Interviewer: The target is a SUI1 domain-containing protein from Monilinia: MLPPIKMEQVENLKTVDPFADAGDVDLKSTNKIHIRSQQVSGPTKRDKEGNVKPRLVTTISGLPDRFDKKKILQFIKKKLACAGTIINDETWGEVIQLQGDLREEVQDFVSDRNGLELSRDLIVLH

The starting binder is a nanobody: EVQLVESGGGLVQTGGSLRLSCTASGSLSSVKNMGWYRQVPGTQYELVAGIDSSFDPYYEDSVKGRFTISRDNAKNTLYLQMNSLKPEDTGMYYCAGLWKGQPSASWGQGTQVTVSS

Predicted starting complex, target first:
């Protein structure tokens, strides 16, 4: 009946081998997962009350390679009712970009037991 | 939890128009993202049109120029005007929205759109 976000969909966000990175504590990097909100260029928008509305995107970089970024993007788009895409960054490789300011919602997803189950200590909100 | 109720679906001939409505039990002024999804038989759910807190609309390429998303905060209602409908637009259309303070979007029950050739 519902187009729900279900628990089994969360379990499919990882690679086929969930232990692929198990023995590889990223020794070359103690890198964190970075969640940023950025204003994008474009015409200034105003809401119906006349307030300036910045155009914002949220990016997620630094996710471990064991995670399938395309599957995560599909899940997040349903979970947060947002548009999104994967962009390529010179430093971070594949970065998930979402429409809007969704930093807190993404942090909750990354650290949730029903999400990616990563420690909040790994997350940097910008 | 915000509840969403869609209406306006139905059967229409190719080239016709429909206007979908989605009424929310909560204020749209506190919504972060809101949009219309569809599931065409044999496909995954796709975001057809969306609008964020900056009022910038997003449209899937296949509907650009034919569909227009809009919202009326006074009526707590999101609209999707669908023009020049094609059989490929047939599917179940869902309204979804993410409110401030909620970890997940709320979803409606869906309204069927069927476009006959």

Where do they meet?

Designer: The structures and binding outcomes are all computational estimates, with nothing measured. Numbering runs sequentially along each chain, without an antibody scheme. The binder's CDR3 and framework cover much of target K77 to A83, a helix running into a loop. CDR1 reaches target A81, C82, D101 and E105, while CDR2 meets target Q99 and a basic loop carrying K45, K53 and R55.

Interviewer: With that design as the reference, what does L98Q+S104G do to the binder?

Designer: In CDR3, L98 rests against target L80, and S104 hydrogen-bonds to target K79. Predicted binding is sharply reduced. No reliable pose emerges; losing a hydrophobic contact, a hydrogen bond or both could be responsible.

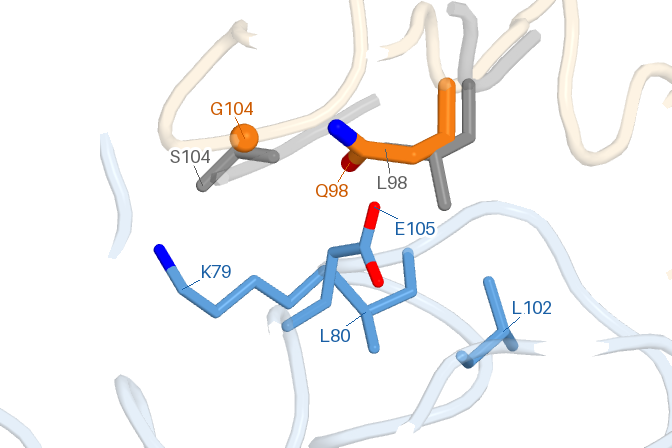
L98Q+S104G near target K79, L80, L102 and E105, with old side chains gray, new ones orange and target residues blue. Only one of the repeated predictions is pictured each time, with dashes for its possible hydrogen bonds; the discussion ignores those that don't recur across predictions.

Interviewer: What about F55S in CDR2?

Designer: F55 lies against target K53. The substitution is predicted to be neutral. Serine only grazes that lysine, while binder S54 gains a backbone hydrogen bond to it and binder D56 loses its packing against target R55. The ring seems dispensable.

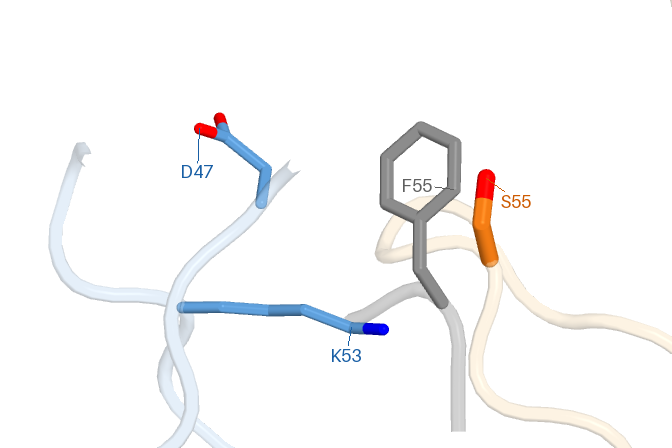
F55S beside target D47 and K53.

Interviewer: And next door, D56G?

Designer: D56 forms salt bridges with target K45 and R55, and its backbone bonds to target Q99. Predicted binding is essentially unchanged. Glycine makes no lasting contact and binder D52 lets go of target Q99, though binder N33 gains a bond to the target's L80 backbone. Perhaps the salt bridges barely repay the cost of shedding water.

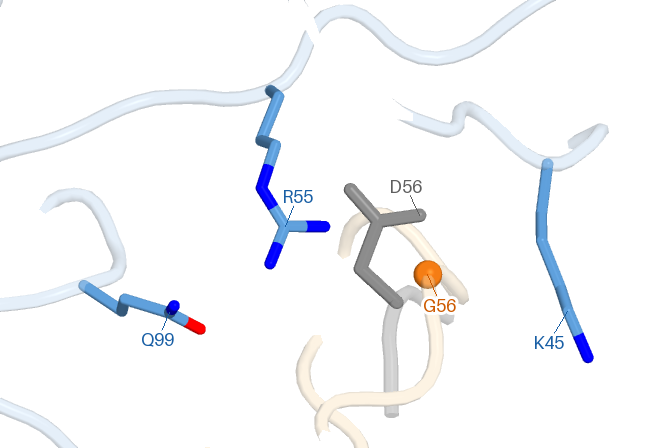
D56G with target K45, R55 and Q99.

Interviewer: How does D56Y compare?

Designer: It replaces the same salt-bridging aspartate. This mutant ranks better and becomes the reference. Tyrosine lies against target R55, hydrogen-bonds to it and keeps the backbone bond to target Q99. Elsewhere, binder Y37 bonds to the target's C82 backbone and binder A105 meets target A81. Since removing aspartate is neutral, the gain probably comes from what tyrosine adds: a broad ring suited to long basic side chains.

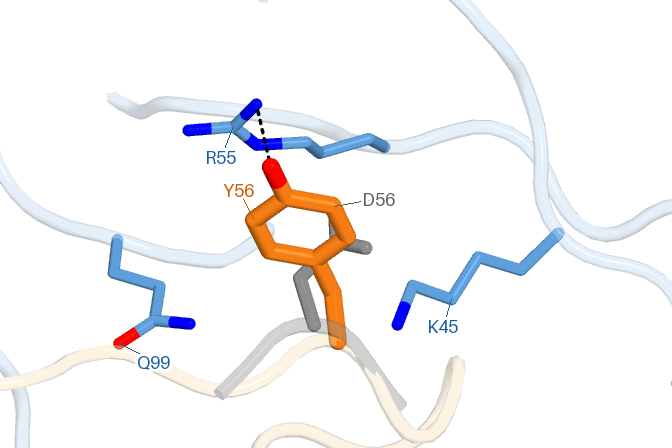
D56Y with target K45, R55 and Q99.

Interviewer: What happens with N33M in CDR1?

Designer: N33 touches target A81 and C82 and, in this reference, bonds to the target's Q99 backbone. The modelled interaction gets much weaker. Methionine contacts target C82 and Q99 without that hydrogen bond. The new contacts of binder Y37 and A105 vanish, as does binder W107's bond to the target's K78 backbone. The longer side chain may wedge the surfaces apart.

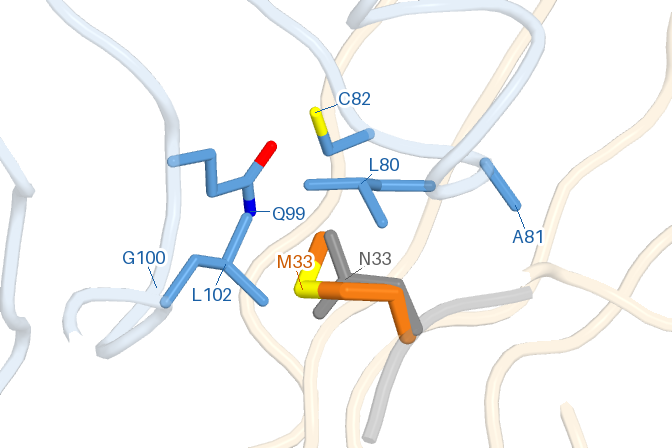
N33M among target L80, A81, C82, Q99, G100 and L102.

Interviewer: And N33S?

Designer: Again the asparagine beside target A81, C82 and Q99 goes. Predicted binding is improved, so N33S joins D56Y in the reference. Serine bonds to the target's A81 backbone and still touches C82. Binder L98 now reaches target E105, although binder Y45 leaves target K78. Taken with methionine, this suggests a tight spot that suits a small polar residue.

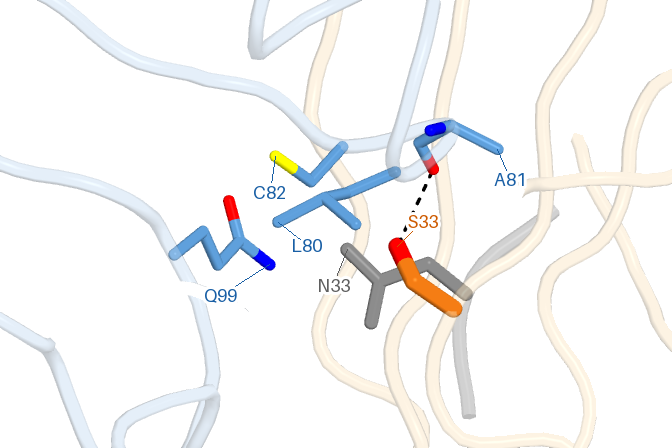
N33S with target L80, A81, C82 and Q99.

Interviewer: How does Y58L+L98S fare?

Designer: Y58 in CDR2 covers target A83, and L98 sits against target L80 and E105. The mutant ranks far worse. It has no dependable pose to inspect. Both side chains shrink, so lost packing is plausible, but neither substitution can be singled out.

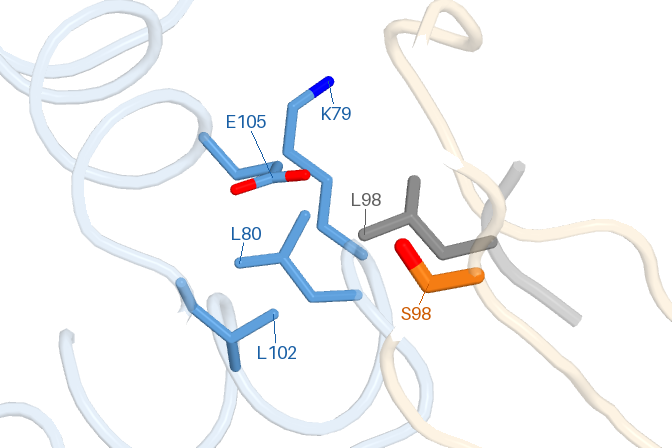
L98S near target K79, L80, L102 and E105.

Interviewer: What does K32Y do?

Designer: K32 in CDR1 makes a salt bridge with target E105 and a hydrogen bond to the target's D101 backbone. The substitution is expected to hurt badly. Tyrosine leans on target L102 and E105 but makes neither polar interaction. Binder P103 gains a backbone bond to target K79, apparently too little to offset the missing charge.

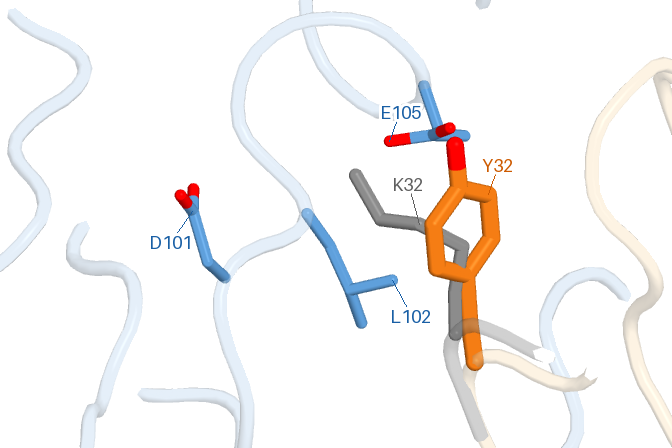
K32Y facing target D101, L102 and E105.

Interviewer: And Y58K+L98V?

Designer: These replace the tyrosine on target A83 and the leucine on target L80 and E105. Together they are predicted to be strongly deleterious. The binder's placement becomes uncertain. Valine is hydrophobic but may be too short, or lysine may be a poor cover for alanine.

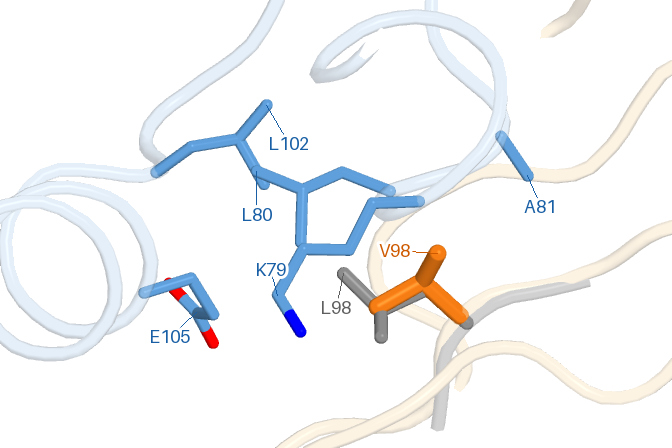
L98V, with the mutant laid onto the earlier design's pose, near target K79, L80, A81, L102 and E105.

Interviewer: What about K32R+S54A?

Designer: K32 holds target D101 and E105, while S54 touches target K53 and bonds to the target's P54 backbone. The modelled interaction gets stronger, and both substitutions enter the reference. Arginine keeps the salt bridge and hydrogen bond, and alanine's backbone bonds to target K53. Binder F55 gains contact with target K45, and binder Y56 with target T44 and K53. Arginine's broader charged group or a better-seated CDR2 could explain the gain; their shares are unknown.

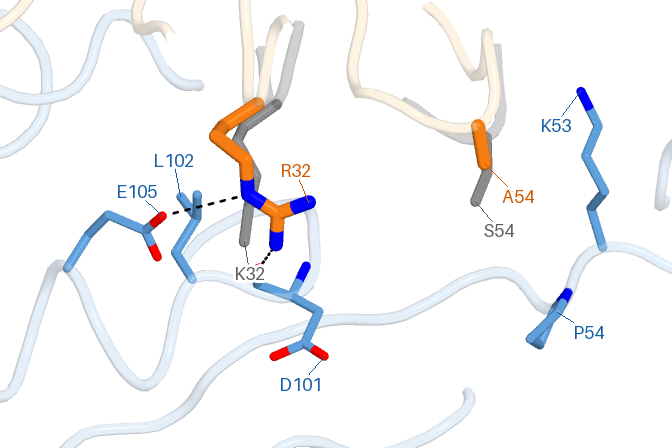
K32R+S54A with target K53, P54, D101, L102 and E105.

Interviewer: What comes of P57I?

Designer: This CDR2 proline only brushes target Q99. Predicted binding is reduced. Isoleucine finds no stable partner, and binder S33, A54 and Y56 lose contacts with target C82, K53 and T44, respectively. Proline restricts the backbone, so it may hold the loop in shape for its neighbours.

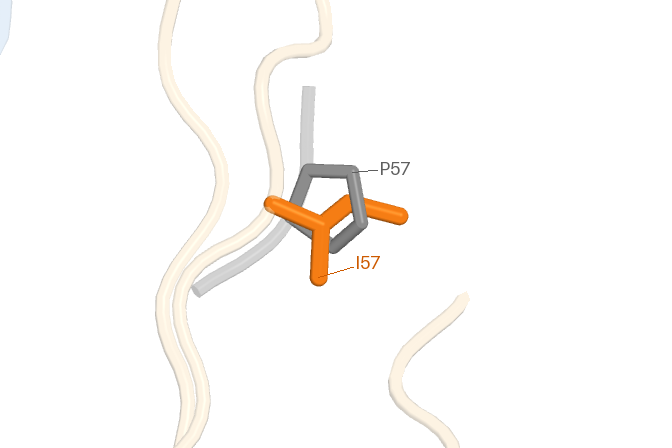
P57I, with the old binder laid onto the new pose and no target residue close enough to draw.

Interviewer: And F55G+P103K?

Designer: F55 now rests on target K45, while P103 in CDR3 skims target K79 and L80. The mutant ranks about level, so the reference stays. Glycine's backbone bonds to target K45, and lysine remains as peripheral as proline. A new backbone bond between binder M34 and target A81 may offset binder L47's lost contact with target K77.

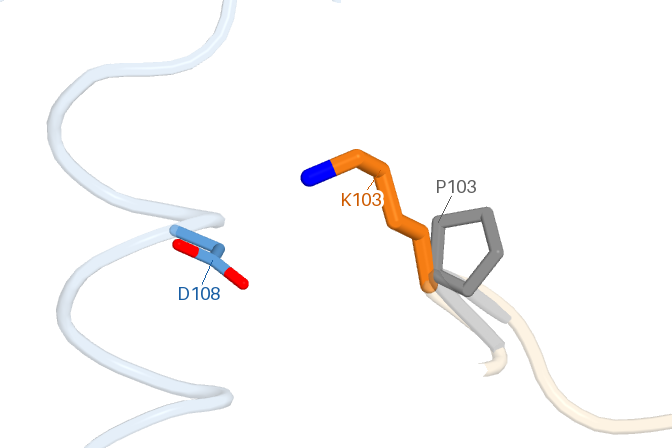
P103K near target D108, with the old binder laid onto the new pose.

Interviewer: What if the pair is S30D+F55G?

Designer: S30 in CDR1 has no consistent target partner, and F55 again starts against target K45. The pair is predicted to be neutral and is not kept. Aspartate stays unengaged, glycine's backbone bonds to target K45, and binder L47 again loses target K77. The backbone bond may stand in for the ring.

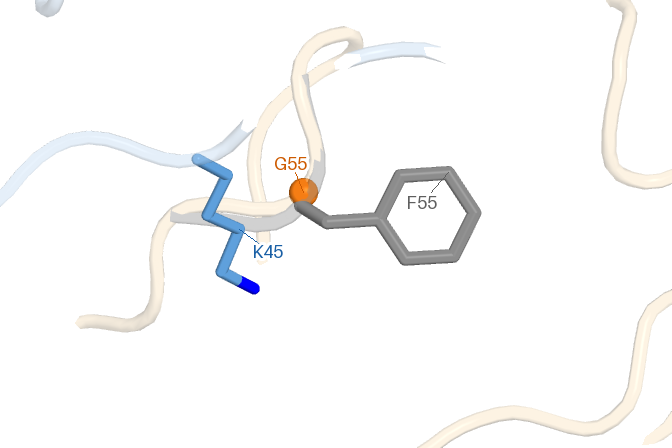
F55G beside target K45, with the old binder laid onto the new pose.

Interviewer: How does R32Y rank?

Designer: R32 pairs with target E105 and bonds to the target's D101 backbone. The mutant ranks worse. Tyrosine touches target L102 and E105, even hydrogen-bonding to the latter. Binder Y45 regains target K78, but binder A54 loses its bond to target K53 and binder L98 its contact with target E105. As with K32Y, a neutral ring seems a poor replacement for positive charge.

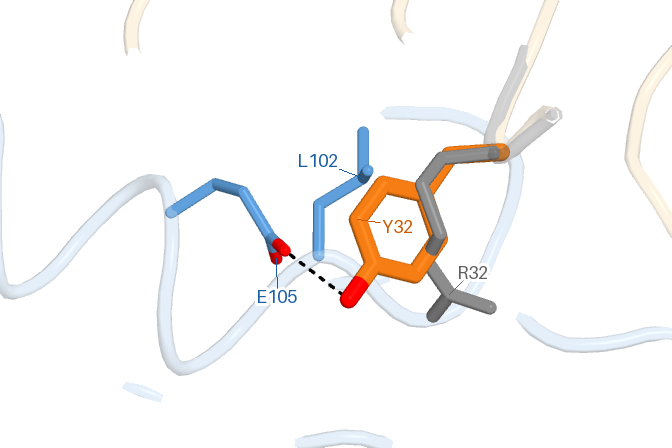
R32Y beside target L102 and E105, with the old binder laid onto the new pose.

Interviewer: What about D52G+L98S?

Designer: D52 in CDR2 touches and hydrogen-bonds to target Q99, and L98 contacts target L80 and E105. Predicted binding falls steeply. No convincing pose remains. Every mutant replacing L98 behaves this way, which implicates the leucine, though each carries another substitution.

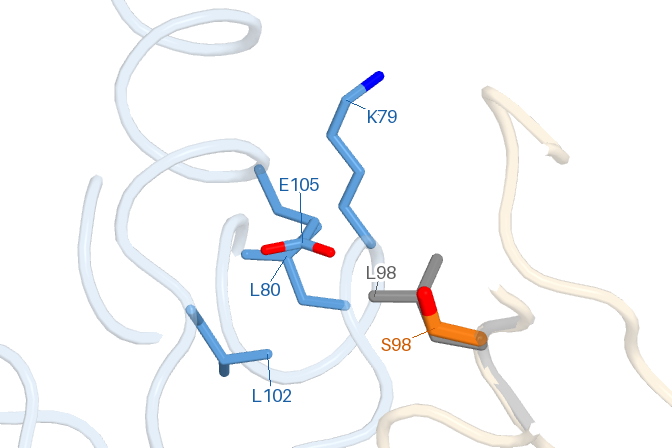
L98S, with the mutant laid onto the earlier design's pose, near target K79, L80, L102 and E105.

Interviewer: And Q102S+P103K in CDR3?

Designer: Q102 makes no persistent contact, and P103 lightly touches target K79 and L80. The modelled interaction is about the same, and the reference stands. Serine stays free, while lysine forms a salt bridge with target D112. That bridge may be too exposed to water to add much.

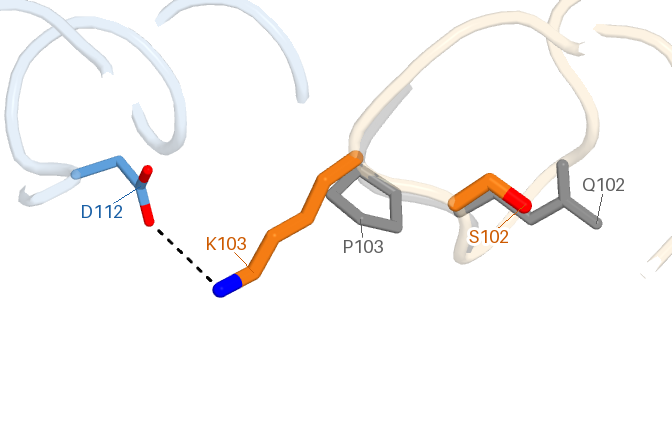
Q102S+P103K with target D112.

Interviewer: Which design comes out best overall?

Designer: The one carrying K32R+N33S+S54A+D56Y, which ranks far better than the start and has a confidently predicted interface: EVQLVESGGGLVQTGGSLRLSCTASGSLSSVRSMGWYRQVPGTQYELVAGIDSAFYPYYEDSVKGRFTISRDNAKNTLYLQMNSLKPEDTGMYYCAGLWKGQPSASWGQGTQVTVSS

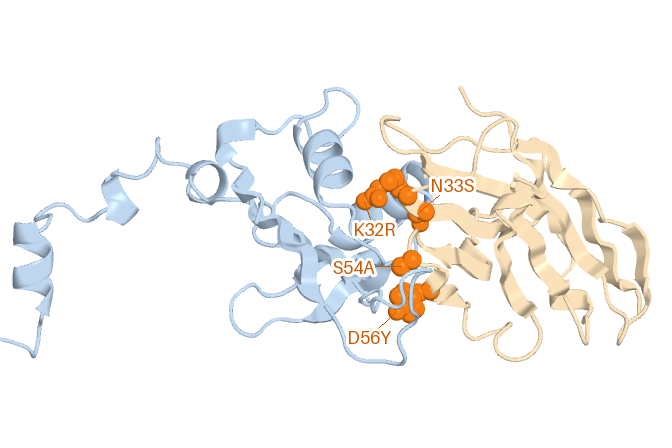
The whole final complex, with the target pale blue, the binder pale orange and the side chains of K32R+N33S+S54A+D56Y as orange spheres.

Interviewer: So what does this target want from a binder?

Designer: The predictions favor a positive side chain at binder position 32, facing target E105 and the D101 backbone; a small polar one at 33, against target A81 and C82; and tyrosine at 56, spread along the target's basic loop. Binder R32 and A54 are supported only as a pair.

They also favor keeping binder P57, probably for loop shape, and binder L98 against target L80, though the case for leucine rests on double mutants. Binder D52, Y58 and S104 contact the target too, but are never changed alone. Binder Y37, L47, A105 and W107 line the target's K77 to A83 stretch and are untested.

Binder positions 30, 55, 102 and 103 tolerate the substitutions tried, with no predicted gain even from a new salt bridge. The changes to avoid, by these predictions, are trading the charge at 32 for a ring, putting a long hydrophobic side chain at 33, and replacing P57 or, probably, L98.